The target is a VWFA domain-containing protein.

Target sequence: MGMPMLDLTKALELNLEKAQIFTPITMAVKLAVDKSGSMDDEFRCGWVQDTLDLFLAAAMKFDDDGKMEIGFFNTSFKRTPDMTVADAHTYIRKHGISAGGGTNFADAIKSLKGSNKGGFFSFGKKQTPTYLALITDGANNDQYEFEAQLDSLENTFVQIVAIGNGVDKRYLDRVAAQYDTVEVLYIPNPKAVDQNKFYELLLNEEFKAFATK

Starting minibinder sequence: SREMEIVASIGNDILLLAEGKDENGEPARYLVMMRLEDGTYYVDDIDMEEDGVFRPLSDDLRRRFAEDFARDFQAYLEEEGIDITVKVELLQ

Predicted starting complex, target first:
């Protein structure tokens, strides 16, 4: 179903080369996943787990500590244990995560922002560049609060992955146009996009500009 | 061809699933990556489905099928009254 972690790492490296990204990237990778009721099929069929593995491989490549901060949201955000390679292919089952409820985005941003650490000592620390992926299949109900949270972000690229046909494309397009560090990948049929093609789409020009500044 | 589906998009890039024929005239499916710039769609890449997986084509076939796609997509856009030019500009 999903690729082994070694193959995901190779796929990421090949797609970095294809995108002509030759500068080493150092960046925290954080993930917020929609668990509203409409996501039930994606949880059951393994798509969510495969997507977690895909972003974990990116975290292992870009982040010094090989951990990915992660959580799941419906009307609120629940942070779950950091994902590591030990959780590959098994995270959703290990933590008993299932779909239900409505959709708000702001709490996910609020909970995952600003918590950057690096090195053994505190002196001279800058906020690590941060990649925050937000995966959703629906329209949020908290647009004002969401934009307020986006306004507060520092040194953060937000990749919204909007799957299916229930998302508010007009609204999300406006958000992407309003914020230079927010991009939206639309995937109306998530089963038509394998993990290799998914990396190709995620390594877009806006990501490249942020990651290689 | 009329049998096309946008399966993903980001910014000005779209990934399109298109039905067509292979070099032997048999039905085949393709993933076509395009970007829209200044009134022109540029075909950046085309992969063909083999055994349920979309794979790179040989250099000769990739160019030939990208050009066939661009010609047909141009004709489709013209039928729909859309004033956008289609060109091939394959990525390495």
């Amino acid at each position: 179903m999903g690729m082994p972690m070694l193959d995901l790492t190779k796929a990421l490296e090949l797609n970095l080369e294809k995108a002509q990204i030759f500068t080493p990237i150092t960046m925290a990778v954080k993930l917020a996943v929609d668990k509203s009721g409409s996501m039930d099929d994606e949880f059951r069929c393994g798509w969510v787990q495969d997507t977690l593995d895909l972003f974990l491989a990116a975290a292992m490549k870009f982040d010094d500590d090989g951990k990915m901060e992660i959580g799941f949201f419906n009307t609120s955000f629940k942070r779950t244990p950091d994902m590591t390679v030990a959780d590959a292919h098994t995270y959703i089952r290990k933590h008993g995560i299932s779909a239900g409820g409505g959709t708000n985005f702001a709490d996910a941003i609020k909970s995952l922002k600003g918590s950057n650490k690096g090195g053994f000592f505190s002196f001279g620390k800058k906020q690590t560049p941060t990649y925050l992926a937000l995966i959703t299949d629906g329209a949020n109900n908290d647009q004002y609060e969401f934009e307020a949270q986006l306004d507060s972000l520092e040194n953060t690229f937000v990749q919204i992955v909007a799957i299916g046909n229930g998302v508010d494309k007009r609204y999300l397009d406006r958000v992407a146009a309003q914020y230079d560090t927010v991009e939206v990948l639309y995937i109306p049929n998530p089963k038509a996009v394998d993990q290799n093609k998914f990396y190709e789409l995620l390594l877009n020009e806006e990501f490249k500009a942020f990651a290689t500044k | 061809s009329r049998e096309m589906e946008i399966v993903a998009s980001i910014g000005n890039d779209i990934l399109l699933l298109a039905e067509g024929k292979d070099e032997n005239g048999e039905p085949a499916r393709y993933l076509v990556m395009m970007r829209l710039e200044d009134g022109t769609y540029y075909v950046d890449d085309i992969d063909m489905e083999e055994d349920g997986v979309f794979r790179p084509l040989s250099d000769d076939l990739r160019r030939r099928f990208a050009e066939d796609f661009a010609r047909d997509f141009q004709a489709y856009l013209e039928e729909e009254g859309i004033d956008i030019t289609v060109k091939v500009e394959l990525l390495q």

All structures here are computed, and every effect on binding is an estimate drawn from them that has not been tested by experiment.

## Candidate 1: V7E

Binder V7, in the first strand, rests against the target's A192. What happens when it becomes glutamate?

Prediction: The modelled interaction gets weaker, and the starting sequence remains the working design. The variant cannot be placed reliably on the target, so its contacts are unknown. A charged group is probably a poor partner for alanine's small nonpolar side chain.

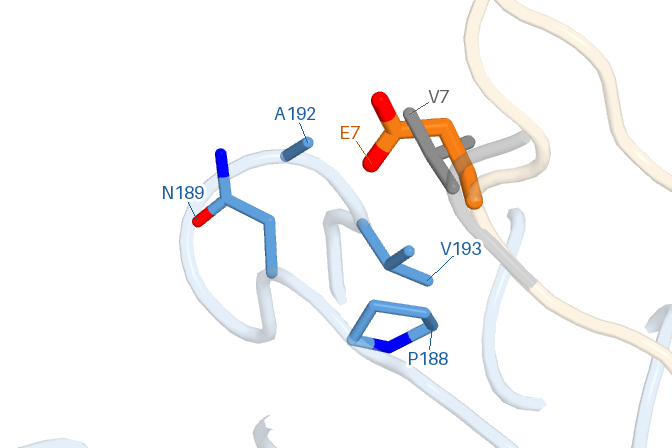
V7E laid onto the earlier design's pose near target P188, N189, A192 and V193, with the old side chain gray, the new one orange and target residues blue. Throughout, dashed lines are the polar contacts of just the one model drawn; the text goes by what most predictions agree on, which may be fewer bonds.

## Candidate 2: D13N

In the binder's second strand, D13 has no consistent contact with the target. Does its neutral counterpart, asparagine, make a difference?

Prediction: Yes, the modelled interaction gets stronger, and D13N enters the working design. N13 just grazes target N204. Binder A8 shifts from target I187 to L201, binder I10 leaves target N204, and binder D47 draws near target E200. Removing a negative charge close to the target's acidic E205 and E206 may matter more than the faint new contact.

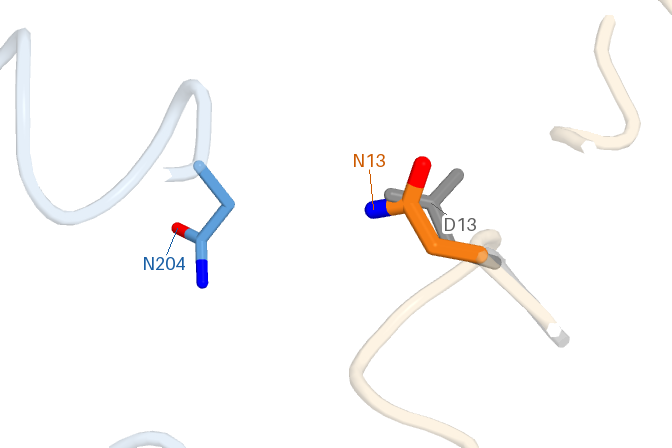
D13N beside target N204.

## Candidate 3: I10E

Binder I10 lies against the target's strand residues E183, V184 and L185, and against L201 in a helix. How does glutamate fare here?

Prediction: The modelled interaction becomes far weaker, so I10 stays. No dependable bound arrangement emerges. The substitution likely removes hydrophobic contact with the target's leucines while pushing a negative charge toward its E183.

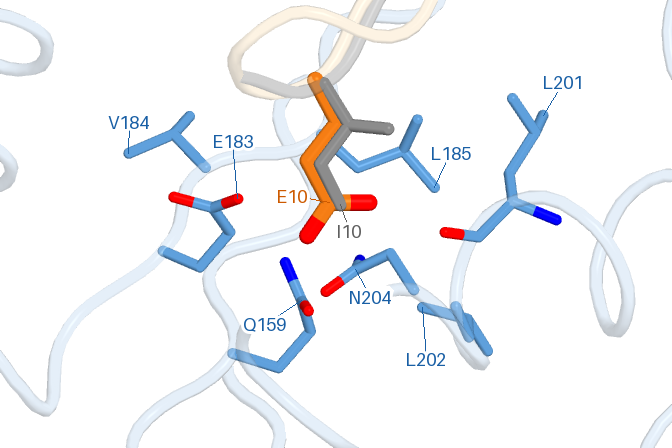
I10E overlaid on the earlier pose, among target Q159, E183, V184, L185, L201, L202 and N204.

## Candidate 4: D44R

D44, in the binder's fourth strand, has no regular partner on the target. What does reversing its charge with arginine do?

Prediction: It makes the modelled interaction far stronger, and D44R is carried forward. R44 has no lasting target contact in this model either, but other residues engage. Binder R35 forms a salt bridge with target E206, while binder D45 bridges to target K197 and leans on E200. Binder I10 loses target V184. The benefit seems indirect, perhaps a better charge balance opposite the target's acidic helix residues.

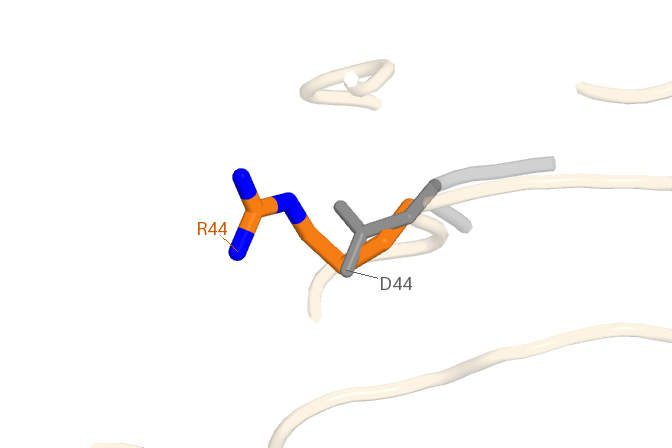
D44R, with no target residue close enough to draw.

## Candidate 5: D47K

Binder D47 forms a salt bridge with target K197 but also sits near the like-charged E200. What follows if it becomes lysine?

Prediction: A far weaker modelled interaction follows, and the working design keeps D47. The variant's position on the target is uncertain. Attraction to target K197 presumably turns into repulsion, which any pull toward E200 fails to offset.

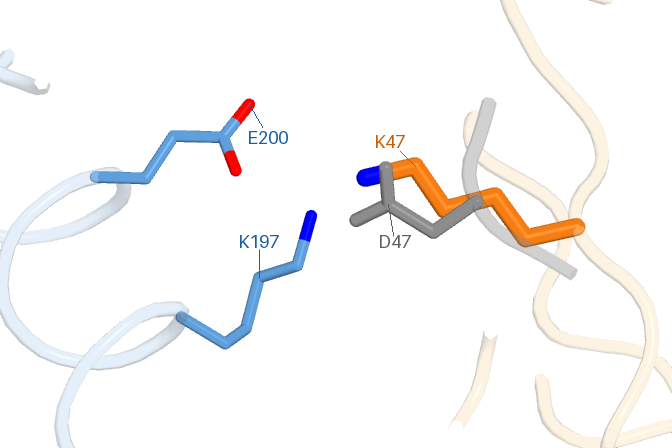
D47K with target K197 and E200.

## Candidate 6: D45Y

Binder D45 makes salt bridges with target K18 and K197 and presses against E200 despite their shared charge. How does an uncharged tyrosine compare?

Prediction: The modelled interaction gets much weaker, so D45 remains. Y45 hydrogen-bonds to target K197 and E200 and still lies against E200, but the salt bridges are gone. Binder I10 and L15 also lose target L201, and binder M33 loses target E200, although I10 gains target N204. Hydrogen bonds appear not to replace the charge pairing, and the ring may disturb the surrounding fit.

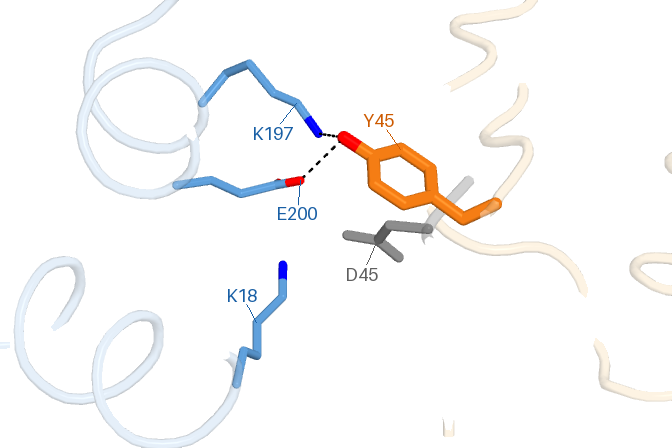
D45Y with target K18, K197 and E200.

## Candidate 7: M34L

M34, in the binder's third strand, makes no sustained contact with the target. Does leucine change anything?

Prediction: The modelled interaction is about the same, and M34 is kept. L34 does not engage the target either. Neighbouring side chains in a strand usually point in opposite directions, so with binder M33 facing the target, this position probably faces away.

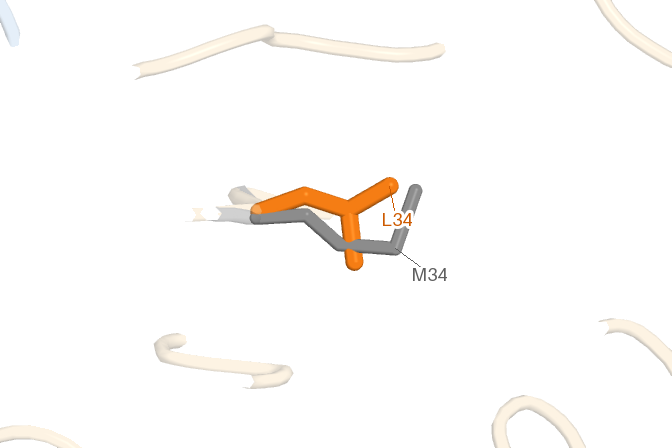
M34L, with no target residue within drawing range.

## Candidate 8: A8E

The small binder residue A8 nestles against target L201. What is the effect of a longer, charged glutamate?

Prediction: The modelled interaction is far weaker, leaving A8 in place. The complex has no trustworthy arrangement from which to read contacts. Glutamate likely brings both too much bulk and a poorly solvated charge to a snug nonpolar site.

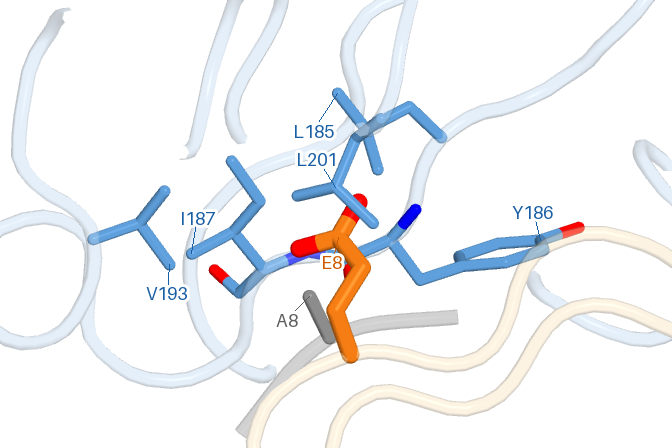
A8E laid onto the earlier pose, with target L185, Y186, I187, V193 and L201.

## Candidate 9: E78D

E78 sits in the binder's helix and has no persistent target contact. What if it is shortened to aspartate?

Prediction: The modelled interaction is essentially unchanged, and the working design retains E78. D78 also lacks a target partner. Keeping the same charge at a position outside the interface would be expected to matter little.

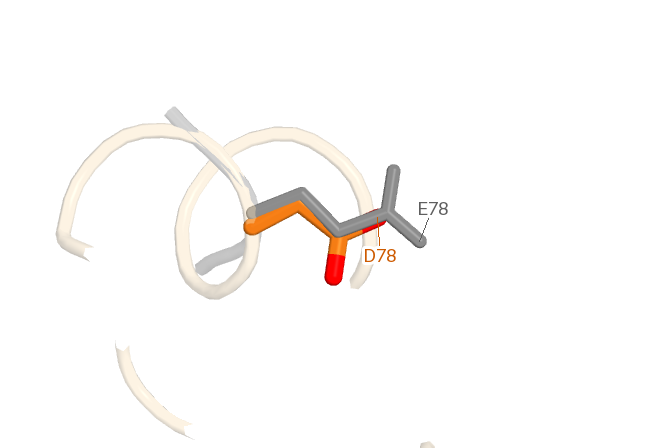
E78D, with no target residue near enough to show.

## Candidate 10: Q92W

At the binder's C-terminus, Q92 only brushes target K18 and Q20. How does a large tryptophan do there?

Prediction: The modelled interaction strengthens, and Q92W joins the working design. W92 settles against target K18, and binder L31 gains contact with target K197. The broad indole ring plausibly covers the hydrocarbon part of the lysine side chain better than glutamine can.

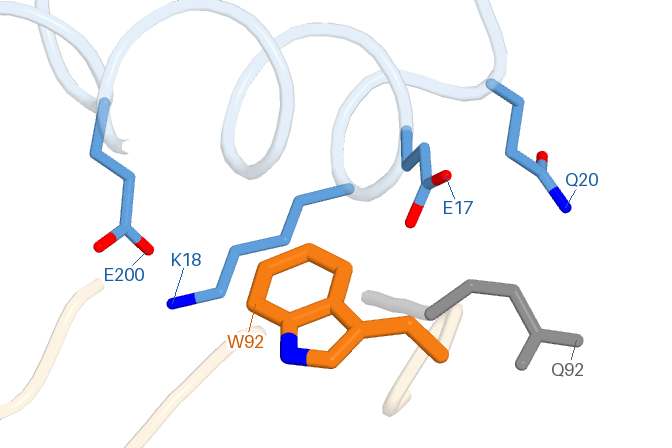
Q92W with target E17, K18, Q20 and E200.

## Candidate 11: N13H

Binder N13 now lightly touches target N204, E205 and E206. What happens with histidine in its place?

Prediction: The modelled interaction weakens sharply, so N13 stays. H13 holds no stable contact, and binder R35 loses its salt bridges to target E205 and E206, along with its packing on E205. Binder I10 picks up target V184 and N204. The bulkier ring may shift this edge of the interface enough to pull R35 from its partners.

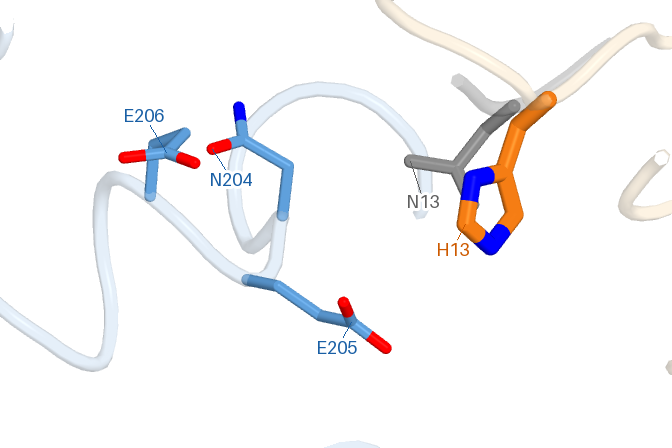
N13H with target N204, E205 and E206.

## Candidate 12: N13D

The same N13, skimming target N204, E205 and E206, is an aspartate in the starting binder. How does that residue fare now that R44 and W92 are present?

Prediction: The modelled interaction gets weaker, and N13 is again retained. D13 puts its negative charge near target E206, which suggests repulsion. Asparagine probably suits the site by being both neutral, unlike aspartate, and smaller than histidine.

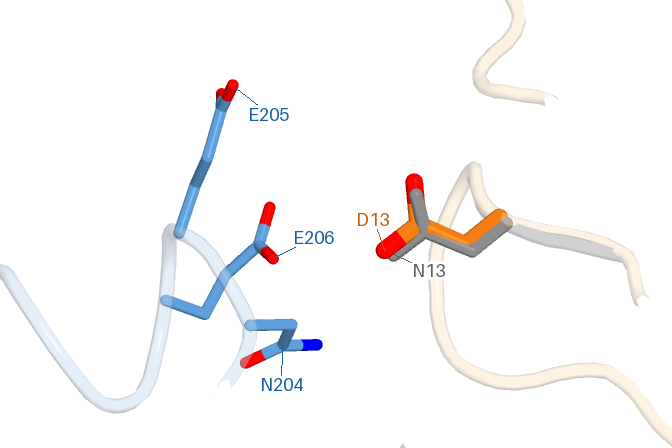
N13D with target N204, E205 and E206.

## Candidate 13: S9Y

Binder S9 pairs with the target's strand through a backbone hydrogen bond to Y186. What does a tyrosine side chain do here?

Prediction: The modelled interaction turns out far weaker, and S9 is kept. Y9 preserves the backbone bond and lies against target K169, Y186 and P188. Binder E5, V7 and A8 also reach target N189, V193 and I187, respectively. However, binder A8, I10 and R35 lose their respective packing with target L201, E183 and E205. The ring may tip the strand out of its preferred seat, at a cost the new contacts do not repay.

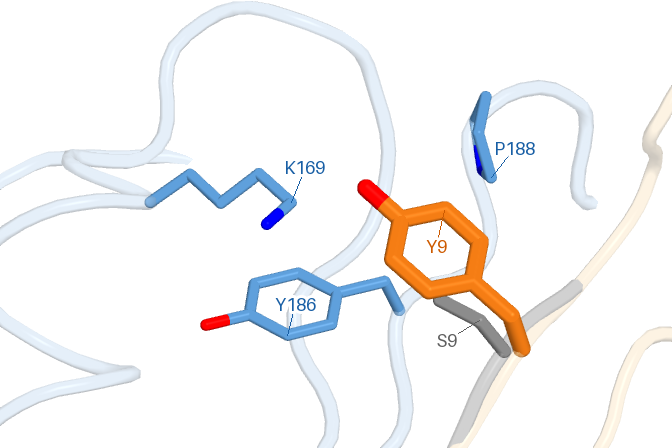
S9Y with target K169, Y186 and P188.

## Candidate 14: A8V

Binder A8 meets target L201 with only a methyl group for a side chain. What about valine, which is larger but still nonpolar?

Prediction: Valine gives a much weaker modelled interaction, and A8 stays. The variant has no well-defined placement on the target. Since uncharged valine and charged glutamate both fare badly, limited room is the simplest shared explanation.

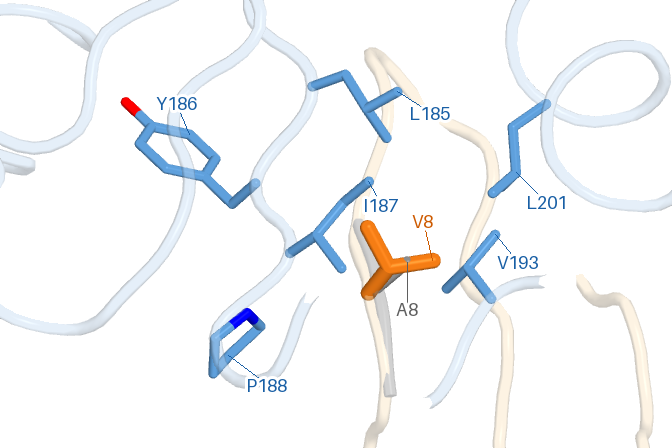
A8V overlaid on the earlier pose, with target L185, Y186, I187, P188, V193 and L201.

## Candidate 15: R44H

In the current working design, binder R44 forms a salt bridge with target E205. How does histidine compare?

Prediction: The modelled interaction weakens, so R44 remains. H44 has no consistent target partner, and binder R35 also loses its bridge to target E205. Histidine is shorter and mostly neutral. Taken with the aspartate result, this suggests that the position benefits from a long, positive side chain.

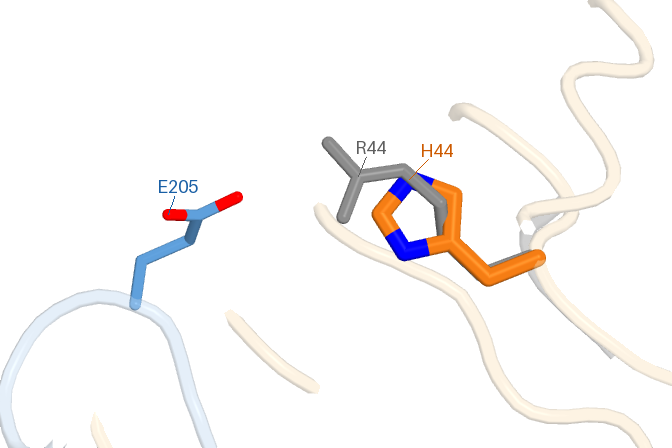
R44H with target E205.

## Candidate 16: L91I

L91, in the binder's terminal loop, makes glancing contact with target Q20. Does its isomer isoleucine behave differently?

Prediction: The modelled interaction gets weaker, and the working design keeps L91. I91 actually sits more fully against target Q20, so the contacts do not explain this result.

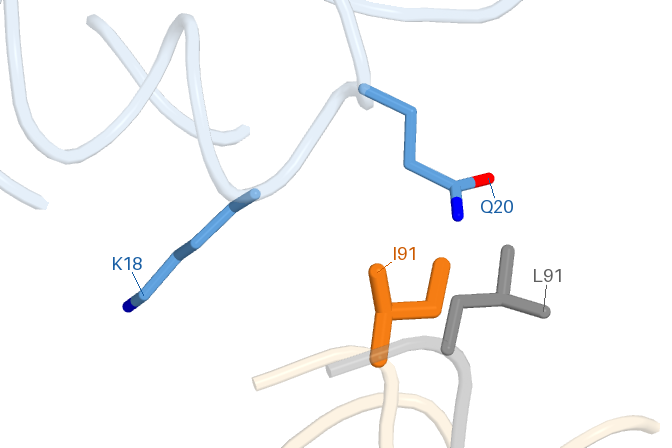
L91I with target K18 and Q20.

## Candidate 17: L15Y

Binder L15, in the second strand, fits against K197 and L201 on a target helix. What comes of replacing it with tyrosine?

Prediction: The modelled interaction becomes far weaker, and L15 is retained. No reliable binding arrangement is found. A longer, rigid ring with a polar tip probably cannot fit the space that leucine fills.

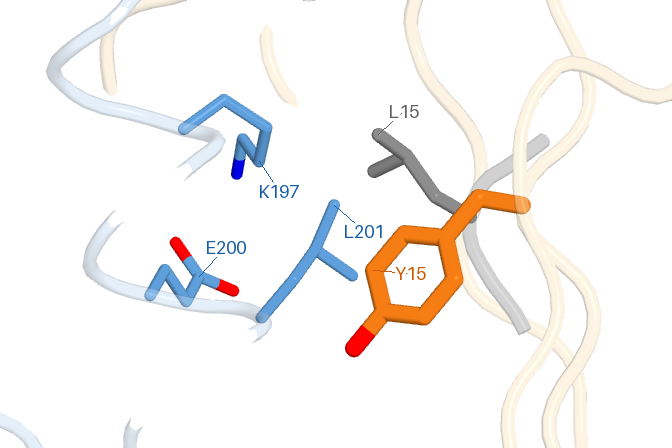
L15Y with target K197, E200 and L201.

## What the predictions favor

The best design in the series is candidate 10, which carries D13N+D44R+Q92W. Its modelled interaction is far stronger than that of the starting design, and its interface is predicted with confidence.

Final sequence: SREMEIVASIGNNILLLAEGKDENGEPARYLVMMRLEDGTYYVRDIDMEEDGVFRPLSDDLRRRFAEDFARDFQAYLEEEGIDITVKVELLW

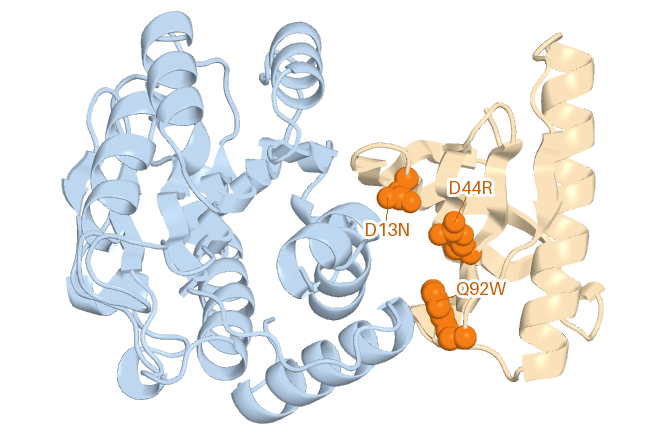
The whole final complex, with the target pale blue, the binder pale orange and the side chains changed by D13N+D44R+Q92W as orange spheres.

The predictions favor a binder that pairs its first strand with the target's backbone, S9 to target Y186, and surrounds that link with closely fitted nonpolar side chains. Binder V7 covers target A192, while binder A8, I10, L15 and M33 gather around target L201. Size appears to matter as much as hydrophobicity, with small residues preferred at positions 8 and 9 and aliphatic ones at 7, 10 and 15.

Around this core, the models favor complementary charges. The binder's acidic D45 and D47 pair with target K197, and its basic R35 and R44 face the target's E205 and E206 patch. A compact, neutral asparagine does best at binder position 13 beside that patch, and tryptophan at 92 offers a broad surface to target K18.

The changes to avoid, by these predictions, are negative charge at binder positions 7, 8, 10, 13 or 44, extra bulk at 8, 9, 13 or 15, isoleucine at 91, and loss of the matching charges at 44, 45 or 47.